# A minibinder against a VOC domain-containing protein

The target is a VOC domain-containing protein, and the sequence shown may be a single domain of it. The binding site combines β-strands bearing aromatic, aliphatic and acidic side chains with their neighbouring loops.

Target sequence: MSPQTNIINWFEIPVSDMARAKHFYETIFGIEMYEETIAGTQMAYFPGEPGSGKVSGALALSPDHKPTADGVVVYLNANPAMNPIMDKVTEAGGTVLMPRTLITPEIGYMAFFFDTEGNKMALHSTEGIHIPIHDMESVIGGE

Starting binder, with 65 residues and three helices: SYSFLIRQFGRAALQIIYQYAPPESPLSKEAVKKLKEAADDPELSEEEKIQKMIDVLEDFLKKLQ

Predicted starting complex, target first:
């Protein structure tokens, strides 16, 4: 691992009810997830382009991994827009914990929810908020 | 029914397959079918199941080239 690469290569969200969880994530993201079962584990995969090198993940129903409110918090990518996702959380069966909230113009937005399984999940988006390189150089040099 | 190691190898193998080929592709479907056959073979020891799963992955990766 180096500073030039992302530390995470894959993530899994534990679930207790695959149909319920799959419906939740499909609804809030407007996606279709691919299901497969192997060796007693049910999986549903977030869409991703094979060979892209982009990080992706899956929902996993297995005896080895149970949903929890107190686990690792994954910040899912909500670009280009967070609110179309957050607006569907409650109707899909989740619970909004923190609505879309500006951190700073440079960092972008965050939000938090419980999914249908009880996992605490987060979103992050920049939504096109940038300080142009010229302005950034002026701010750093002036302060 | 499945040991901890077999469960971990099974899901790792799926992740690897789908990282390189679409789930609906014939190549992915063939590899996944062979993984399930290995995991479910009552005649194989745990070590033999793991080795067959590795062999399936190696064959899959060769066919991508």
């Amino acid at each position: 691992m180096s500073p030039q690469t992302n530390i995470i290569n894959w993530f899994e969200i534990p679930v207790s009810d695959m149909a319920r969880a799959k419906h939740f994530y499909e609804t809030i993201f407007g996606i279709e997830m691919y299901e497969e079962t192997i060796a007693g584990t049910q999986m549903a995969y977030f869409p991703g382009e094979p060979g892209s090198g982009k990080v992706s993940g899956a929902l996993a129903l297995s005896p080895d991994h149970k949903p929890t409110a107190d686990g690792v918090v994954v910040y899912l990518n909500a670009n280009p827009a967070m609110n179309p996702i957050m607006d569907k959380v409650t109707e899909a069966g989740g619970t909004v914990l923190m609505p879309r909230t500006l951190i700073t113009p440079e960092i972008g937005y965050m939000a938090f929810f419980f999914d249908t399984e009880g996992n605490k999940m987060a979103l992050h988006s920049t939504e096109g908020i940038h300080i142009p390189i010229h302005d950034m150089e002026s701010v750093i040099g002036g302060e | 029914s499945y040991s901890f190691l077999i469960r971990q190898f099974g899901r790792a193998a799926l992740q690897i397959i789908y990282q390189y080929a679409p789930p609906e592709s014939p190549l992915s479907k063939e590899a996944v079918k062979k993984l399930k056959e290995a995991a479910d073979d009552p005649e194989l020891s745990e070590e033999e199941k793991i080795q067959k799963m590795i062999d399936v992955l190696e064959d899959f990766l060769k066919k991508l080239q």

All structures and binding effects here are computed, not measured. Each mutant is made from, and compared with, the best design so far, called the incumbent. Residues belong to the binder unless assigned to the target.

## The first helix and its neighbours

We begin with serine in place of Phe4, which rests on target Asp64, and valine in place of Ile6, which grazes target Ala39. The mutant ranks worse. Both contacts persist, but Arg7's packing and Gln8's hydrogen bond with target Asp64 disappear, so the cost may be indirect.

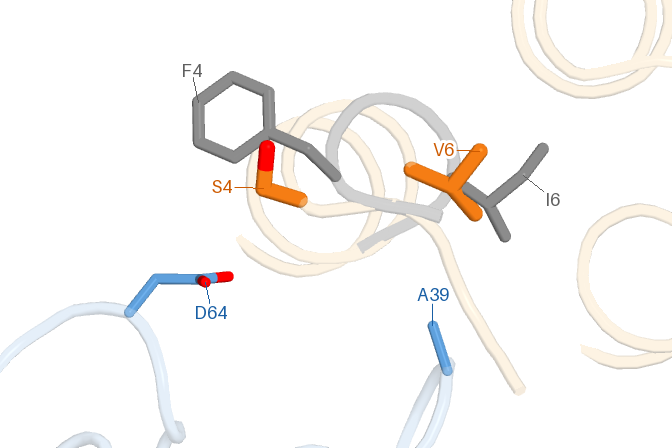
Ser4 and Val6 near target Asp64 and Ala39, with old side chains gray, new ones orange and target residues blue. Dashes in these pictures mark polar contacts in a single prediction; a bond that most other predictions lack is treated as absent in the text.

Next come glutamine in place of Phe9, arginine in place of Gln15 and glutamine in place of Tyr20. Phe9 has no lasting target contact, Gln15 lies against target Trp10, and Tyr20 brushes target Pro50. The trio is predicted to improve binding and becomes the incumbent. Arg15 stays on target Trp10, while Gln20 skims target Pro50 and Gly51. A cation–π attraction to the tryptophan could help, though no mutation is isolated.

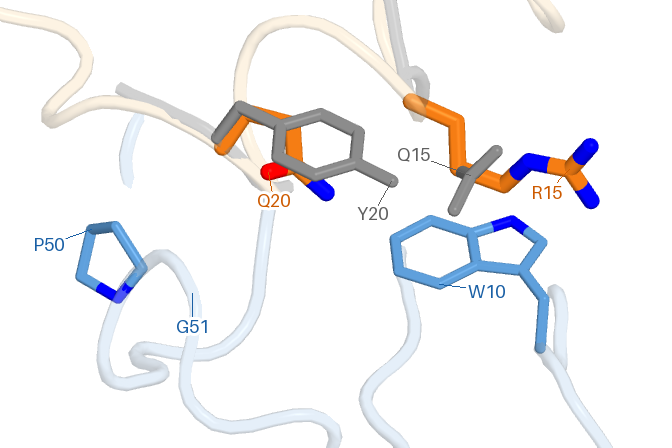
Arg15 and Gln20 with target Trp10, Pro50 and Gly51.

Consider isoleucine in place of Pro23, a loop residue against target Tyr34, with arginine in place of Lys36, which reaches from the second helix to salt-bridge target Glu36 and touch target Ile38. This mutant is inferior by the score. Those contacts survive, and Arg36 adds a hydrogen bond to target Thr37's backbone, but Val32 leaves target Glu36. Losing proline's rigidity may also matter.

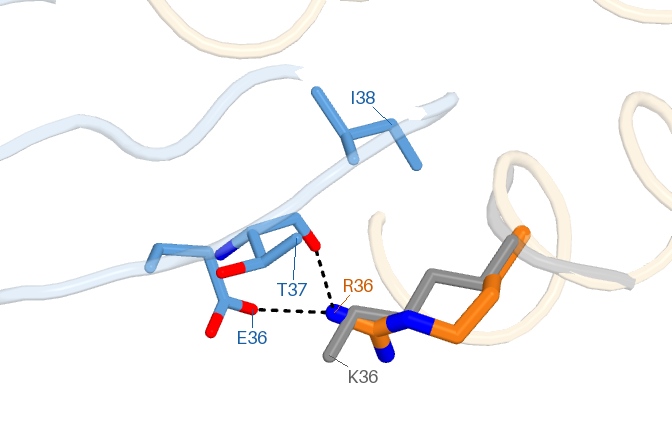
Arginine in place of Lys36, beside target Glu36, Thr37 and Ile38.

## Around the target's Asp64 loop

Arg7 lies against target Pro63 and salt-bridges target Asp64, while Leu35 grazes target Ile38. With leucine in place of Arg7 and valine in place of Leu35, a weaker binder is expected. Leu7 settles on target Ala39 instead, and Val35 remains marginal. The lost salt bridge plausibly goes uncompensated.

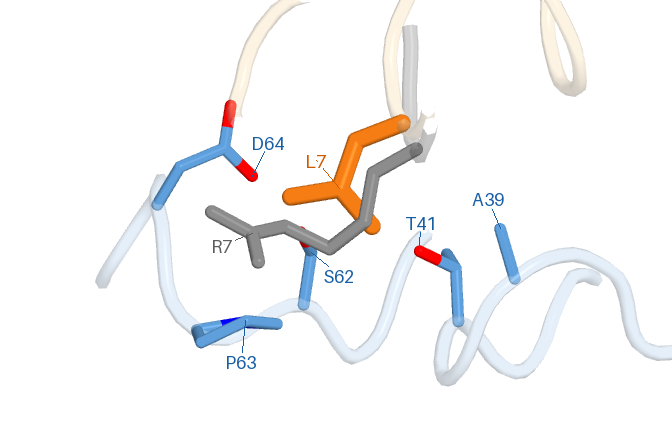
Leucine in place of Arg7, with target Ala39, Pro63 and Asp64.

Arginine in place of Phe4, on target Asp64, accompanies leucine in place of Gln20, at the fringe of target Pro50 and Gly51. The ranking hardly moves, and the incumbent stays. Arg4 scarcely reaches the aspartate, while Gln8 and Arg11 lose polar contacts with that loop, so the added charge seems to buy little.

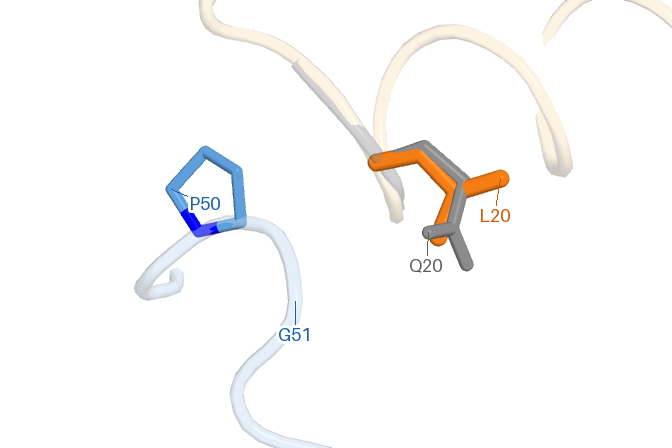
Leucine in place of Gln20, near target Pro50 and Gly51.

Now take isoleucine in place of Phe4, leucine in place of Gln8 and glutamate in place of Asp59. Phe4 touches target Asp64, Gln8 hydrogen-bonds to it, and Asp59, in the third helix, has no stable target contact. Predicted binding is about unchanged, and nothing is kept. Ile4 preserves the packing, Leu8 disengages, and Arg11 gains target Met43. Gln8's hydrogen bond looks dispensable.

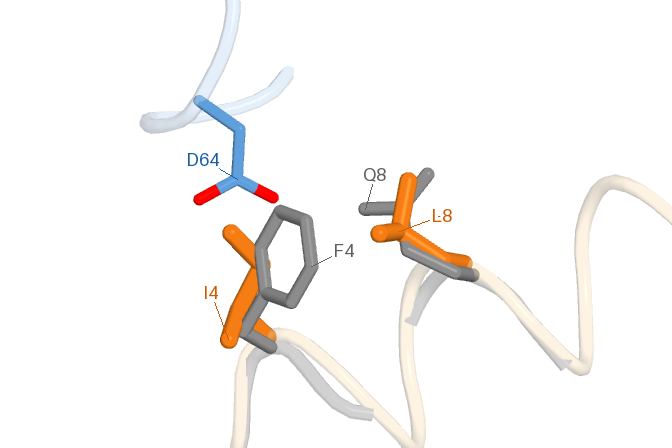
Ile4 and Leu8 with target Asp64.

## Across the target's strands

Tyr18 lies against target Tyr34, Glu36 and Tyr45, hydrogen-bonding to the glutamate. Leucine in place of Tyr18 comes with leucine in place of Ile6, which grazes target Ala39, and asparagine in place of Glu24, which touches target Tyr34. The mutant ranks far worse. No reliable bound arrangement emerges, perhaps because leucine offers neither tyrosine's ring nor a polar group, although the other mutations may contribute.

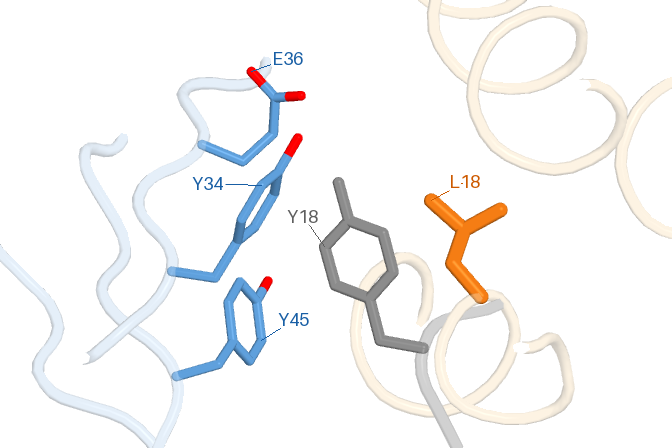
Leucine in place of Tyr18, overlaid on the incumbent's pose beside target Tyr34, Glu36 and Tyr45.

Arginine in place of Tyr18 and lysine in place of Glu24 alter the same two neighbours of target Tyr34, alongside isoleucine in place of Val56, which lacks a steady target contact. Together they are predicted to impair binding. Arg18 retains the packing and salt-bridges target Glu36, but Lys36 loses its own bridge there, and Val32 and Lys24 disengage. Arginine may simply compete with Lys36.

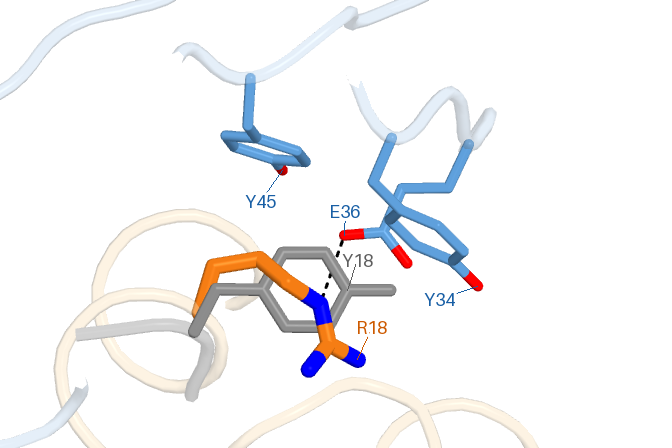
Arginine in place of Tyr18, against target Tyr34, Glu36 and Tyr45.

Glycine in place of Arg7, the partner of target Pro63 and Asp64, is paired with alanine in place of Gly10, which just reaches target Ile38. They score about level with the incumbent, which remains. Arg7's contacts vanish, but Ala10 and Leu35 pack against target Ile38, and Leu14 against target Tyr45. Hydrophobic gains may offset polar losses.

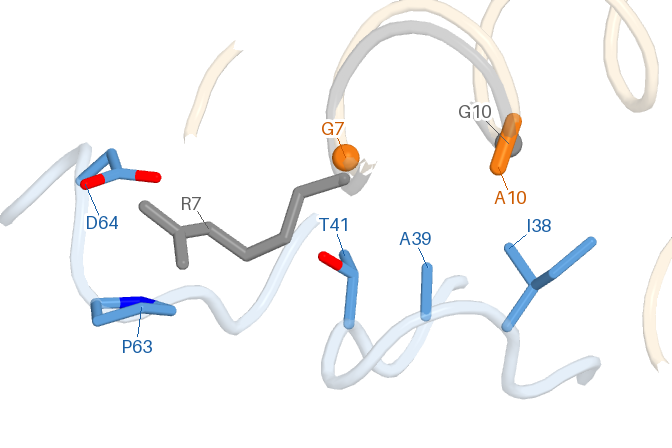
Gly7 and Ala10 with target Ile38, Ala39, Pro63 and Asp64.

Another mutant has methionine in place of Arg7, at target Pro63 and Asp64, and histidine in place of Leu14, on target Glu36 and Ile38. By the model, it is much less likely to bind. Met7 keeps the packing without the salt bridge. His14 adds a hydrogen bond to target Tyr45, while Tyr18 loses packing against target Glu36. Burying a polar ring may compound the loss of the bridge.

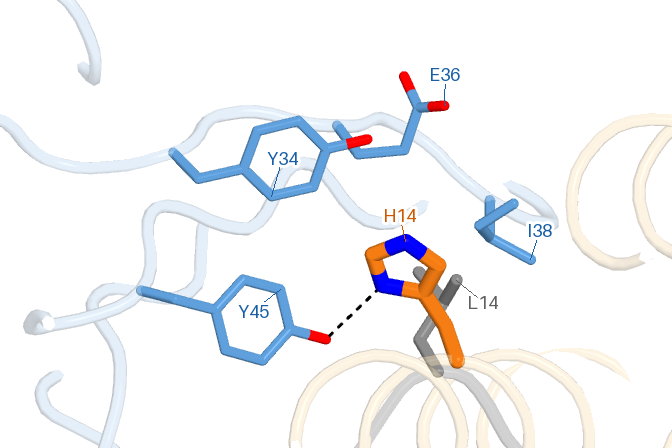
Histidine in place of Leu14, among target Tyr34, Glu36, Ile38 and Tyr45.

Leu14 and Lys36 both contact target Glu36 and Ile38. With lysine in place of Leu14 and glycine in place of Lys36, the mutant is far inferior by the score. It cannot be placed confidently on the target. Likely causes are a charge in hydrophobic surroundings and a glycine that removes a salt bridge and loosens its helix.

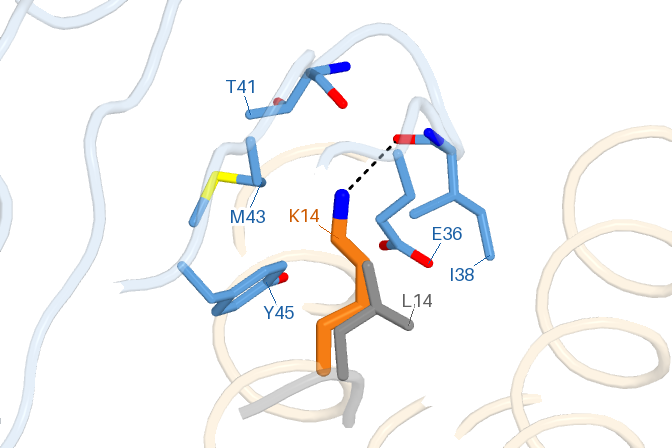
Lysine in place of Leu14, with target Glu36, Ile38, Met43 and Tyr45.

## The rim and the supporting helices

Glycine in place of Phe4, against target Asp64, joins leucine in place of Ala21, a loop residue brushing target Pro50. A much weaker binder is expected. Without a dependable pose, contacts cannot explain this; glycine might fray the helix, or leucine crowd the loop.

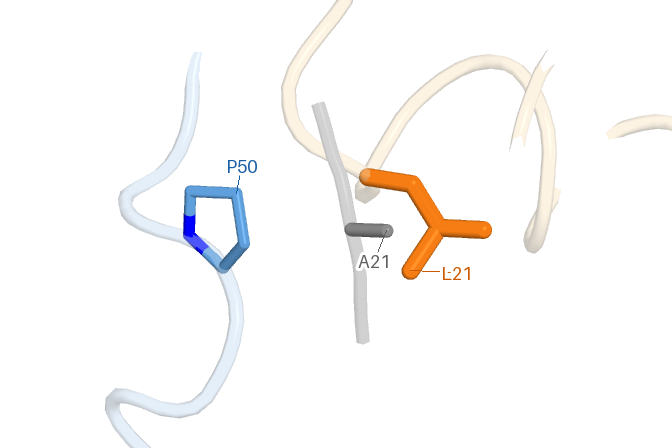
Leucine in place of Ala21, overlaid on the incumbent's pose near target Pro50.

Leucine in place of Ala12 and isoleucine in place of Lys49 change first- and third-helix positions without steady target contacts. The mutant ranks better and becomes the incumbent. Neither new residue engages the target, and Arg11 loses its bonds to target Ser62 and Asp64. The contacts do not explain the gain; better packing within the binder is one possibility.

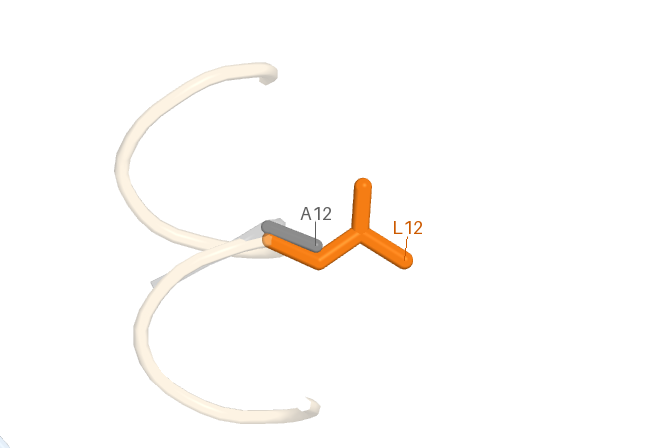
Leucine in place of Ala12, with no target residue close enough to draw.

Valine in place of Ile6, serine in place of Pro22 and lysine in place of Glu24 follow. The originals respectively graze target Ala39 and rest on target Pro50 and Tyr34. The score is essentially unchanged, so the incumbent stands. All three replacements touch only lightly, while Arg11 regains its bonds to target Ser62 and Asp64, possibly compensating.

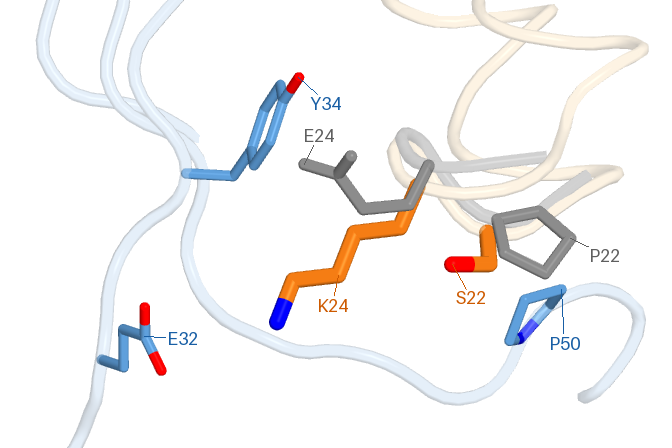
Ser22 and Lys24 near target Glu32, Tyr34 and Pro50.

Serine in place of Phe4, on target Asp64, returns with isoleucine in place of Val56, outside the interface. This mutant ranks about the same and is set aside. Ser4 makes only a glancing contact, Gln8 loses its hydrogen bond, and Arg11 gains target Met43. Position 4 apparently does not require a ring.

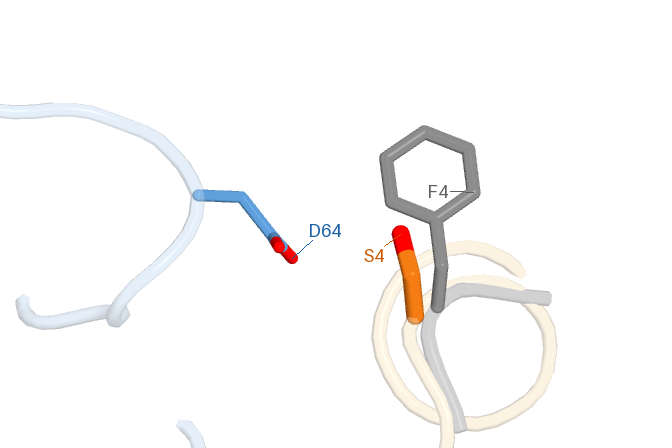
Serine in place of Phe4, beside target Asp64.

## Around the target's Trp10 and Tyr34

Arg15 rests on target Trp10, and Tyr18 on target Tyr34, Glu36 and Tyr45. Valine in place of Arg15 and asparagine in place of Tyr18 leave predicted binding much as it was, and neither is kept. Val15 touches target Trp10 and Met43, Asn18 meets target Trp10 and Tyr45, and Leu14 gains target Thr41 and Met43. This repacking may make up for the smaller side chains.

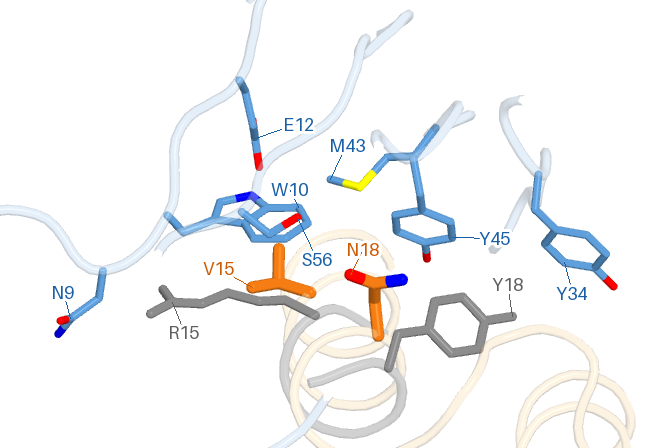
Val15 and Asn18 with target Trp10, Tyr34, Met43 and Tyr45.

Glutamate in place of both Arg7 and Arg15 reverses the charges facing target Asp64 and Trp10. The pair is predicted to impair binding severely. Glu15 still touches the tryptophan, but Glu7 sits near the negative aspartate, and Gln8 loses its hydrogen bond. Charge repulsion probably contributes.

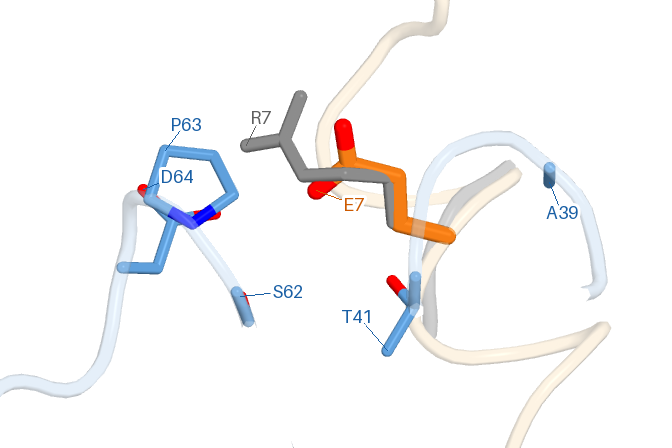
Glutamate in place of Arg7, near target Ser62, Pro63 and Asp64.

Lysine in place of Glu24, against target Tyr34, now accompanies valine in place of Leu57, a third-helix residue without lasting target contact. This mutant is superior by the score and becomes the incumbent. Lys24 keeps the contact, Val57 makes none, and Leu14 gains target Tyr45. Since earlier Lys24 mutants brought no gain, the benefit may depend on Val57 or on the combination.

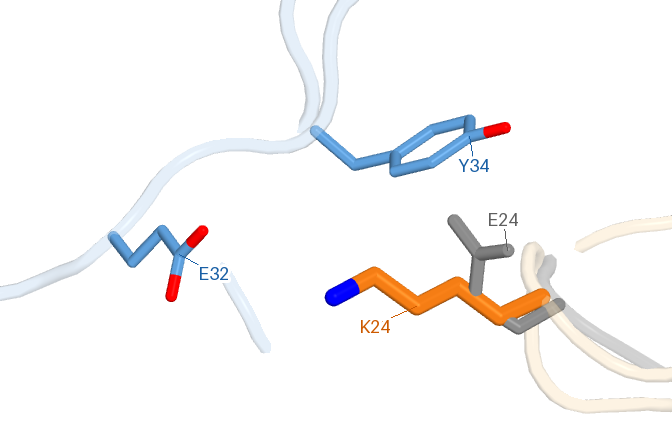
Lysine in place of Glu24, with target Glu32 and Tyr34.

Take proline in place of Arg15, on target Trp10, with arginine in place of Tyr18, on target Tyr34, Glu36 and Tyr45. The model finds binding far less likely. It yields no trustworthy pose, plausibly because proline disrupts the main contact helix, though Arg18 may add to the cost.

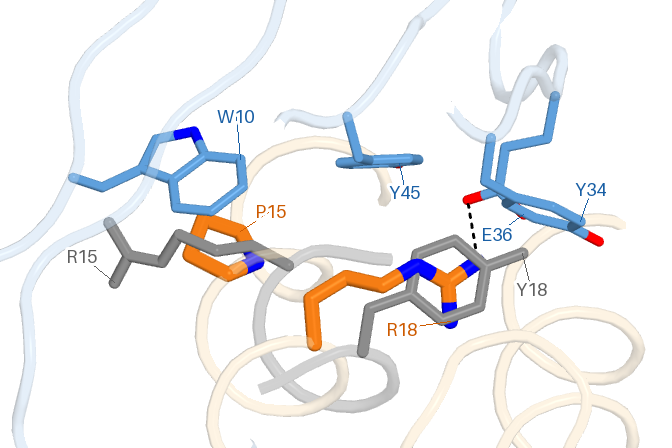
Pro15 and Arg18 overlaid on the incumbent's pose, with target Trp10, Tyr34, Glu36 and Tyr45.

## The whole interface

The best design carries Gln9, Leu12, Arg15, Gln20, Lys24, Ile49 and Val57. It ranks far better than the start, and its interface is confidently predicted.

Final sequence: SYSFLIRQQGRLALRIIYQQAPPKSPLSKEAVKKLKEAADDPELSEEEIIQKMIDVVEDFLKKLQ

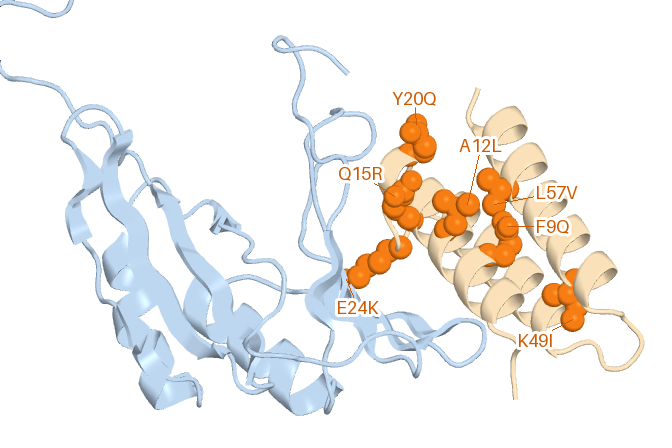
The final complex, with the target pale blue, the binder pale orange and mutated side chains as orange spheres.

The predictions favor a first helix with positive side chains at 7 and 11, facing target Asp64 and Glu12, and hydrophobic Leu14 over target Ile38 and Tyr45. Arg15 and Tyr18 suit the target's aromatic residues, although valine and asparagine together are tolerated. Beyond that helix, Pro22 meets target Pro50, Pro23 and Lys24 meet target Tyr34, and Val32 and Lys36 engage target Glu36. Positions 4 and 8 appear more permissive, and every improvement includes a mutation outside the interface.

The predictions disfavor acids at 7 and 15 together, polar or charged residues at 14, leucine or arginine at 18, and proline within the first helix. Losing Arg7 is tolerated only alongside Ala10. Because mutations always come in groups here, each single-position preference remains an inference.